An arginine at the very start of the target chain marked this site on an ATP-binding cassette domain-containing protein, offering a positive charge beside a stretch of strands and loops. The binder was a nanobody (VHH), which began with two aspartates paired to that arginine.

Target sequence: MRDFAILTDNVTKRFEDVVAVDHVSLYVEKGELFGLLGPNGAGKTTTINILSGLLKPTSGYAIVGGYNVQKENAKVREVIGVCPQETAIYPYLTGAENIELFGNLYALDKNTLSKRKDMLLERMELTQDAKRRVEKYSGGMKRRLSLILALIHDPQIVFLDEPTIGMDPQSRRAVWDFMRELKNEGKTIFLTTHYMEEAEELCDRVGIIDHGKIIALDTPGELISKNKVKNLEEVFIKFTGRKIREEL

Starting nanobody: QVQLVESGGGLVQPGGSLRLSCAASGFGDFPLVMNWVRQPPGKGLEWVSDIDAYSDDPQYVDSVEGRFTIIRDNDKKMVYLQMTSLKTEDTAVYYCARDVYSRGKREFLHEGQGTQVTVSS

A model of the two together, with the target as the first chain:
């Protein structure tokens, strides 16, 4: 019997005359690394905000960690971590101080917080920079700190909104390796991306989203083979007539 | 409203075959995951099988794997359970069901009367 970490039933979000998310139905199995792939403006961030309880859907509902996001928000918040696209970190505090502040918001005892802080700093290669103020951090260092903040309370489900955007290739692969480690520990990961390589290399299954709708959903290998193309970008083009990386 | 109506049950001998049908009616989207569950005499509900709308990746309880096949037709809004090599322990009322979640636990909502399968010599 399958064990679902995330389930949506016709989730819709309307902002005045724009339907940002349009009847999205999907599931993510416990321990799965799931990717939502699509162009900017396709509904990726809106979907994460609904699933994490930051945004109320216009219609439909979502279950996260076995709890209804709209009715049981407090229970959902206990089991999820969220790494938003724009980091919400305090630039005049050190990396260590940011981690301590967020860990205390989750009421972690001092011993647990100290051990988790040191472990996460080591895993993200930030130990030597932990006492530096975050305003001195590179964009990649700030992103890695934001990942630590999402994980300090040891959530079972992690939402990552464009987790490697703006990173050089070496930094991106380090974050991918970390996400694989989390999955190997049994964590469930829901990420959004517009980078097809990230979806192909990292995700167990991918939902392709365009104009707020899921247009295809399967493993990357099945999406590619069933559509007789060579990569996920060509899958997107086949369904829409447009490129994912159609700029600006 | 969605209604789920089961049919195709009956009396068969051990080793026999049956095909159960579940018709979904009403307007709206066919559920993302559909299940077969069963209730043996004097026992609670047991999960038998599920199938989703996207990957067509069916799952089975160990005791029926290799003998039962779940089939889903999204266009006709039908779910089937093809049962072969039936055993006396397969005797039950069979229901198709949707997933619901209550207090952090996955449960099954069946809305039909079910269909009786009796395997007896």
């Amino acid at each position: 019997m399958r064990d679902f970490a995330i389930l949506t039933d016709n989730v819709t979000k309307r902002f005045e005359d724009v339907v940002a998310v349009d009847h999205v139905s999907l599931y993510v199995e416990k321990g799965e690394l799931f990717g939502l792939l699509g162009p900017n403006g396709a509904g990726k961030t809106t979907t994460i905000n609904i699933l994490s309880g930051l945004l109320k859907p216009t219609s439909g509902y979502a279950i996260v960690g076995g709890y209804n996001v709209q009715k049981e928000n407090a229970k959902v918040r206990e089991v999820i971590g969220v790494c938003p696209q724009e980091t919400a970190i305090y630039p005049y505090l050190t990396g260590a101080e940011n981690i301590e502040l967020f860990g205390n918001l989750y009421a972690l005892d001092k011993n647990t917080l100290s051990k988790r802080k040191d472990m996460l700093l080591e895993r993200m290669e930030l130990t030597q920079d932990a006492k530096r103020r975050v305003e001195k951090y590179s964009g990649g260092m700030k992103r890695r700190l934001s990942l630590i903040l999402a994980l300090i309370h040891d959530p079972q489900i992690v939402f990552l909104d464009e987790p490697t955007i703006g990173m050089d290739p070496q930094s991106r692969r380090a974050v991918w390796d970390f996400m694989r480690e989390l999955k190997n520990e049994g964590k469930t990961i829901f990420l959004t991306t517009h980078y097809m390589e990230e979806a192909e290399e990292l995700c167990d299954r991918v939902g392709i989203i365009d104009h707020g709708k899921i247009i295809a959903l399967d493993t990357p290998g099945e999406l590619i083979s069933k559509n007789k193309v060579k990569n996920l970008e060509e899958v997107f083009i086949k369904f829409t007539g447009r490129k994912i990386r159609e700029e600006l | 409203q969605v209604q789920l109506v089961e049919s195709g049950g009956g009396l068969v001998q051990p080793g026999g075959s049956l095909r159960l049908s579940c018709a979904a009616s009403g307007f709206g989207d066919f559920p993302l995951v559909m299940n077969w569950v069963r209730q043996p005499p004097g026992k609670g509900l047991e999960w038998v099988s599920d199938i989703d709308a996207y990957s067509d990746d069916p799952q089975y309880v160990d005791s029926v794997e290799g003998r039962f096949t779940i089939i889903r037709d999204n266009d006709k809004k039908m779910v089937y359970l093809q049962m072969t090599s039936l055993k006396t322990e397969d005797t039950a009322v069979y229901y198709c069901a949707r997933d619901v979640y209550s207090r952090g636990k996955r449960e099954f909502l069946h809305e039909g009367q079910g269909t009786q399968v009796t395997v007896s010599s």

All structures were computed, and every judgement of binding came from a prediction about the interface, not a measurement. Residues are numbered sequentially along each chain, not by an antibody scheme, and all mutations were in the binder.

The first design, Asp52Thr + Tyr54Gly + Gly104Ala, scored below the starting nanobody. Binder Asp52 had formed a salt bridge with target Arg2 and a hydrogen bond with target Tyr27. Binder Tyr54 had bonded to the backbone of target Ser25 and rested on Leu217, while binder Gly104 had shared a backbone hydrogen bond with target Gly66. The variant could not be placed reliably on the target. Losing a charge and an aromatic ring was a plausible cost, but no single mutation could be blamed, and the start remained the running best.

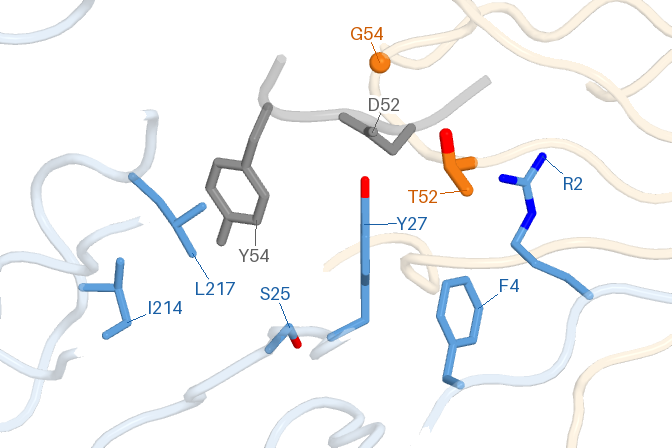
Asp52Thr and Tyr54Gly with target Arg2, Ser25, Tyr27 and Leu217, showing old side chains in gray, new ones in orange and target residues in blue. Throughout, dashed lines are the polar contacts of just the one model drawn; the text follows the consensus of the predictions, so the two can differ.

Asp29Phe + Leu32Ile + Tyr54Phe was predicted to impair binding severely. In the starting nanobody, Asp29 had touched target Asn10, and Leu32 had lain along the target strand from Ser25 to Tyr27. Phenylalanine at binder position 54 kept the ring but lacked the hydroxyl for the bond to Ser25. That loss may have mattered, although without a dependable pose its share was unknown. None of these mutations was kept.

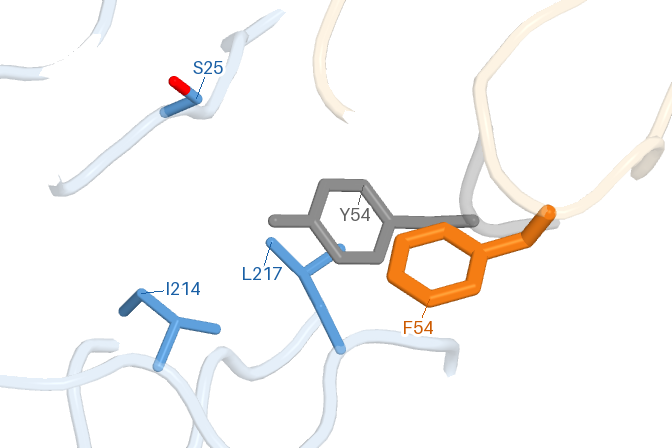
Tyr54Phe, laid onto the earlier design's pose, beside target Ser25, Ile214 and Leu217.

Pro31Leu was predicted to improve binding and became the running best. Neither residue at this position held a steady contact with the target, but binder Asp50 gained packing against target Arg2, and binder Ser55 against target Asp218. The benefit therefore looked indirect: removing proline's backbone constraint may have let the binding loops settle differently.

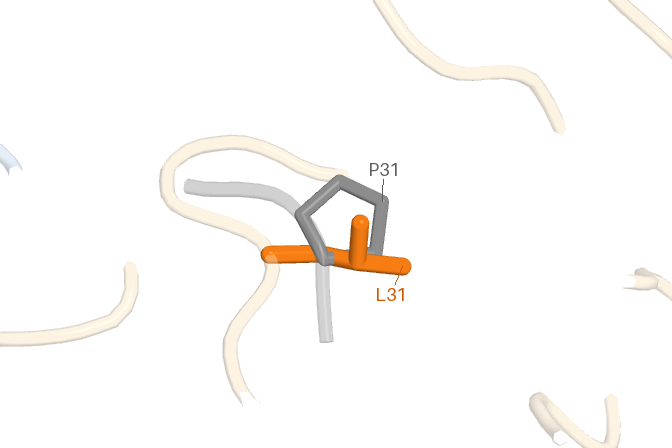
Pro31Leu, with no target residue near enough to be drawn.

With Tyr54Gly + Asp99Tyr + Arg103Lys, the modelled interaction got much weaker, and the design was set aside. Binder Tyr54 had been bonding to the target's Ser25 backbone and covering Ile214 and Leu217. By contrast, binder Asp99 had only grazed target Phe4, and binder Arg103 had brushed target Tyr67 and Glu72. Stripping the ring from a hydrophobic patch was the most obvious suspect, though no reliable pose emerged and the other mutations could have contributed.

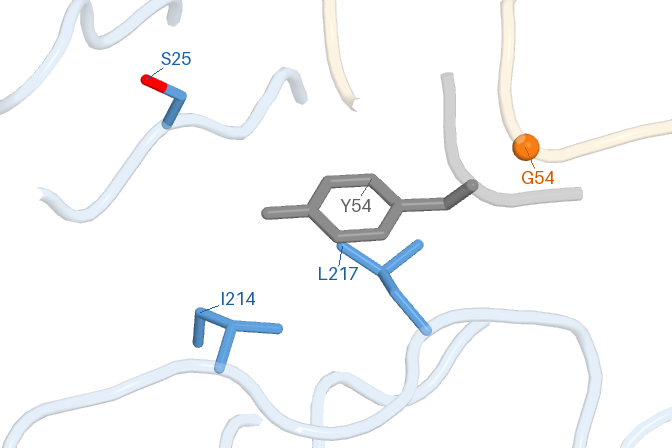
Tyr54Gly with target Ser25, Ile214 and Leu217.

Leu32Ile + Asp52Ser + Tyr54Trp scored above the running best, and all three mutations were carried forward. Binder Trp54 preserved the hydrogen bond to the target's Ser25 backbone and spread over Ala216 as well as Ile214 and Leu217. An indole can donate a hydrogen bond, as tyrosine does, while presenting a broader nonpolar face. Binder Ile32 left the target's Ser25 strand for Asp9, and binder Ser52 still touched target Tyr27 but no longer bonded to it. Binder Ser55 also lost target Asp218. Tryptophan seemed the likeliest source of the gain, but this design alone could not establish that.

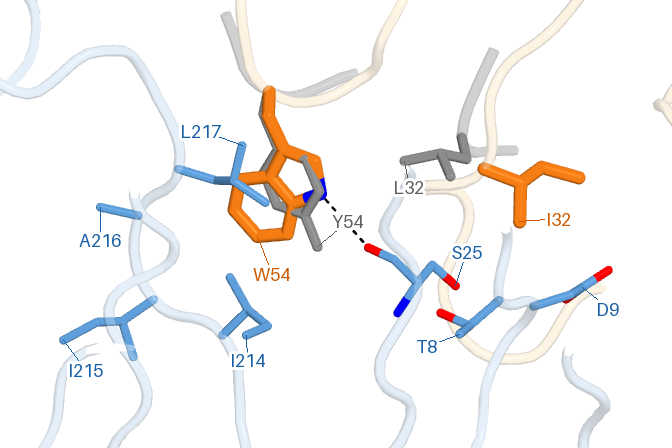
Leu32Ile and Tyr54Trp with target Asp9, Ser25 and Ile214 through Leu217.

Trp54Tyr, the reversal at that position alone, was predicted to be strongly deleterious. Tyrosine still bonded to the backbone of target Ser25 and reached Leu217, but gave up Ile214 and Ala216. Because the hydrogen bond survived, tryptophan's advantage probably lay in its wider coverage of the hydrophobic strand. Trp54 stayed.

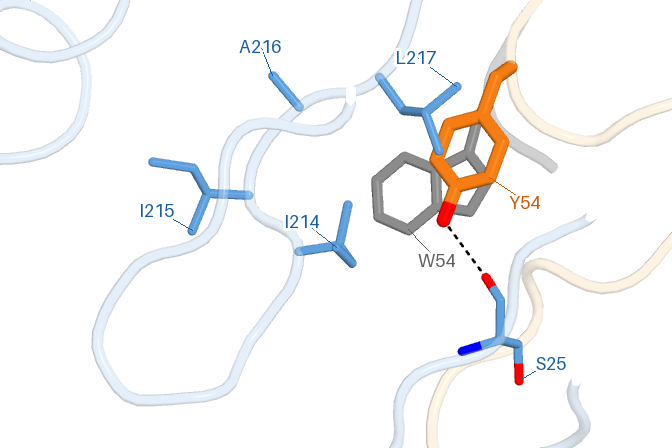
Trp54Tyr against target Ser25, Ile214, Ala216 and Leu217.

Phe30Thr + Ile32Ala made the modelled interaction stronger and gave a new running best. Binder Phe30 had lacked a stable partner, whereas Thr30 made backbone hydrogen bonds to target Asn10 and Ser25. Binder Ala32 made a backbone hydrogen bond to target Asp9 and nestled against Ser25 and Leu26. In addition, binder Leu31 now met target Asp9, and binder Tyr101 gained a backbone hydrogen bond to target Tyr61. Smaller side chains may have let the loop's main chain approach the target strands, though the two mutations were not tested separately.

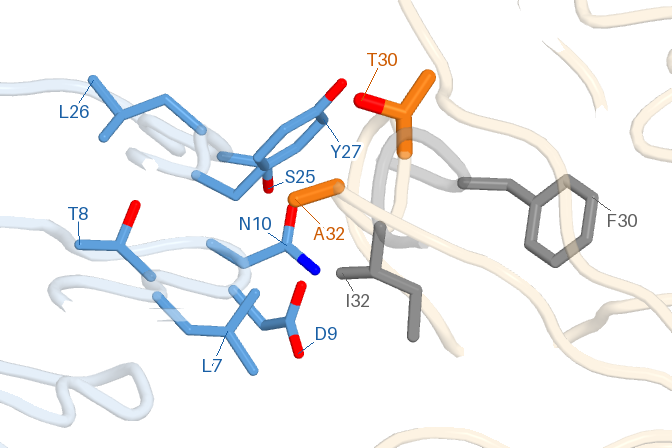
Phe30Thr and Ile32Ala with target Asp9, Asn10, Ser25 and Leu26.

Gly28Ser + Tyr101Asp scored far below the running best and was dropped. Binder Gly28 had only skimmed target Asn10, while binder Tyr101 had leaned on target Ile63 and Gly66 and bonded through its backbone to Tyr61. The new contacts were unknown because the pose was uncertain. Putting a short, charged side chain on that largely nonpolar surface was the more likely cause, although the loss of glycine's flexibility could not be excluded.

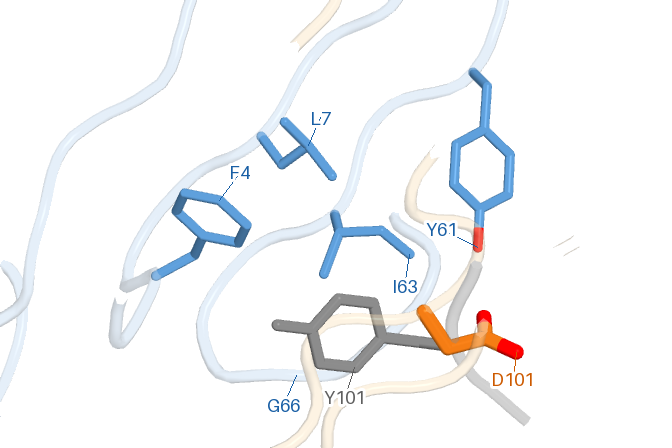
Tyr101Asp, superimposed on the earlier design's pose, with target Phe4, Leu7, Tyr61, Ile63 and Gly66.

Thr30Leu was predicted to impair binding. Leucine retained the backbone hydrogen bond to target Ser25 but lost the one to Asn10. Binder Asp29 took up a backbone bond to Asn10 and touched target His23, and the bond to target Tyr61 passed from binder Tyr101 to Asp99. These exchanges did not clearly explain the decline, but they suggested that a bulkier residue shifted the fit, consistent with the earlier gain when phenylalanine was replaced. Thr30 was retained.

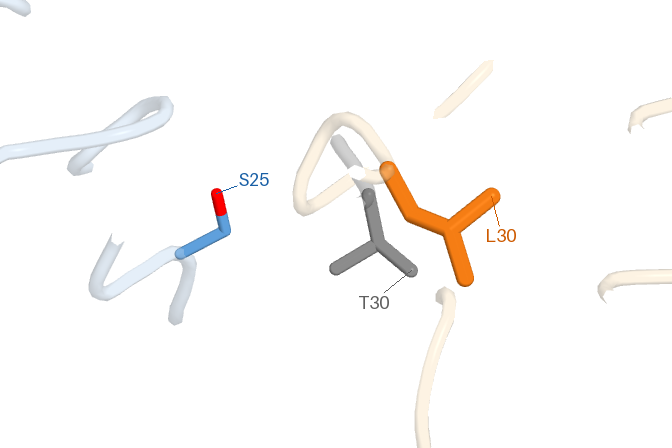
Thr30Leu next to target Ser25.

Gly28Asn was predicted to be neutral, leaving the running best unchanged. Glycine had made only a glancing contact with target Asn10, and asparagine found no lasting partner. This position appeared to lie at the rim of the interface, with room for a side chain but little to gain from this one.

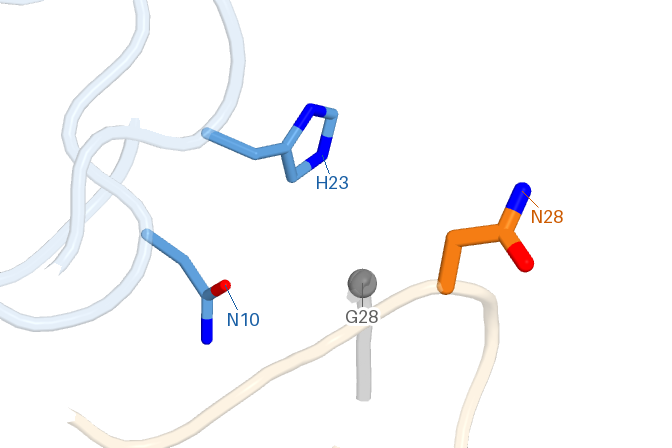
Gly28Asn near target Asn10 and His23.

Tyr101Glu made the modelled interaction far weaker and was not kept. Glutamate still reached target Ile63, but it lost Gly66 and brought its negative charge close to target Glu72. The backbone bond to target Tyr61 again moved to binder Asp99. Charge repulsion and the missing ring probably both contributed, a reading that also fitted the design containing aspartate here.

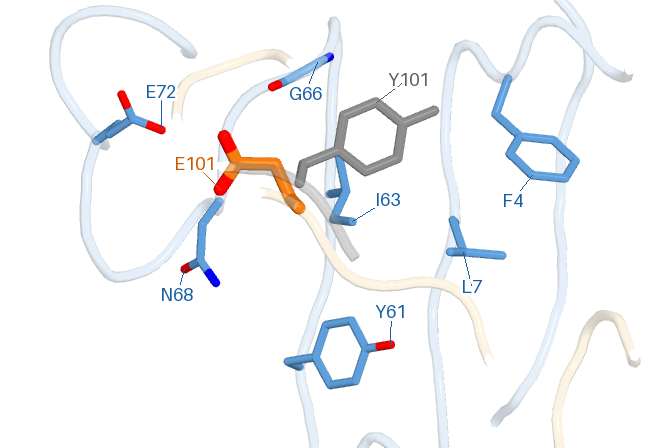
Tyr101Glu with target Tyr61, Ile63, Gly66 and Glu72.

Trp54Asn + Gln59Thr was predicted to be highly deleterious, so the running best stood. Binder Trp54 had linked the target's Ser25 backbone to its Ile214, Ala216 and Leu217 patch, and binder Gln59 had lain against target Arg2. No trustworthy pose was obtained. Asparagine can donate a hydrogen bond but cannot cover such a surface, which agreed with the tyrosine result, though Gln59Thr may have added to the loss.

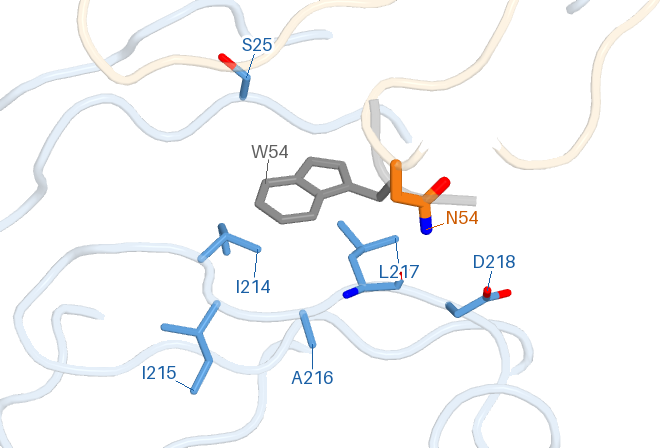
Trp54Asn, placed on the earlier design's pose, with target Ser25 and Ile214 through Asp218.

Ser52Asp, which restored the starting residue, was predicted to be beneficial and was carried forward. Both serine and aspartate rested against target Tyr27, so the contacts did not account for the gain. Attraction to nearby target Arg2 was a reasonable inference, since binder Asp52 had formed a salt bridge with it in the starting complex, although that bridge did not reappear.

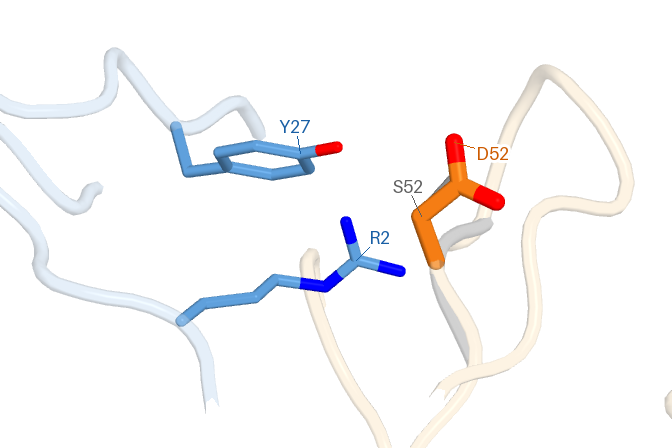
Ser52Asp with target Arg2 and Tyr27.

Phe27Trp + Tyr101Ala + Arg103Asn scored below the running best. Binder Trp27 gained a backbone hydrogen bond to target Asn10, where phenylalanine had merely brushed His23. Binder Ala101 kept target Ile63 and met Tyr67 and Asn68, but surrendered Phe4, Gly66 and the bond to Tyr61. Binder Asn103 made only faint contacts in place of a backbone bond to target Glu72. Meanwhile, binder Asp99 moved from target Phe4 to Leu7 and Tyr61, and binder Ser55 left target Asp218. The losses at positions 101 and 103 may have outweighed the new contacts, but the individual effects were unresolved.

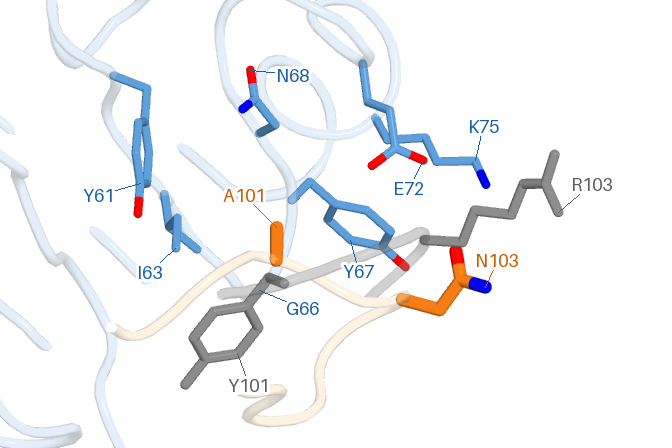
Tyr101Ala and Arg103Asn with target Tyr61, Ile63, Gly66, Tyr67, Asn68 and Glu72.

The best design overall was the one produced by Ser52Asp. It differed from the start by Phe30Thr + Pro31Leu + Leu32Ala + Tyr54Trp, scored far above it and had a confidently predicted interface.

Final nanobody: QVQLVESGGGLVQPGGSLRLSCAASGFGDTLAVMNWVRQPPGKGLEWVSDIDAWSDDPQYVDSVEGRFTIIRDNDKKMVYLQMTSLKTEDTAVYYCARDVYSRGKREFLHEGQGTQVTVSS

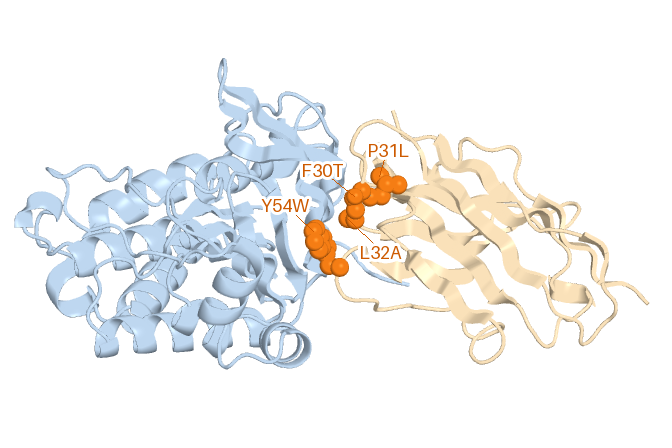
The whole final complex, with the target in pale blue, the binder in pale orange and side chains that differ from the start as orange spheres.

Against this target, the predictions most clearly favored two aromatic anchors on the binder. Tryptophan at 54 bonded to the target's Ser25 backbone while covering Ile214 through Leu217, and tyrosine at 101 lay against target Phe4, Ile63 and Gly66. They also favored leucine over proline at binder position 31, flanked by small residues at 30 and 32 whose backbones could bond to target Ser25 and Asp9.

Around target Arg2, the preferred binder surface was acidic, with salt bridges from Asp50 and Asp57 and with aspartate ahead of serine at 52. Binder Trp47, Arg106 and Phe108 surrounded target Met1, and binder Val33 met target Phe4 and Tyr27, although these four positions, like 50 and 57, were never varied. The predictions argued against shrinking position 54, placing a bulky hydrophobic residue at 30, or putting a negative charge at 101, close to target Glu72.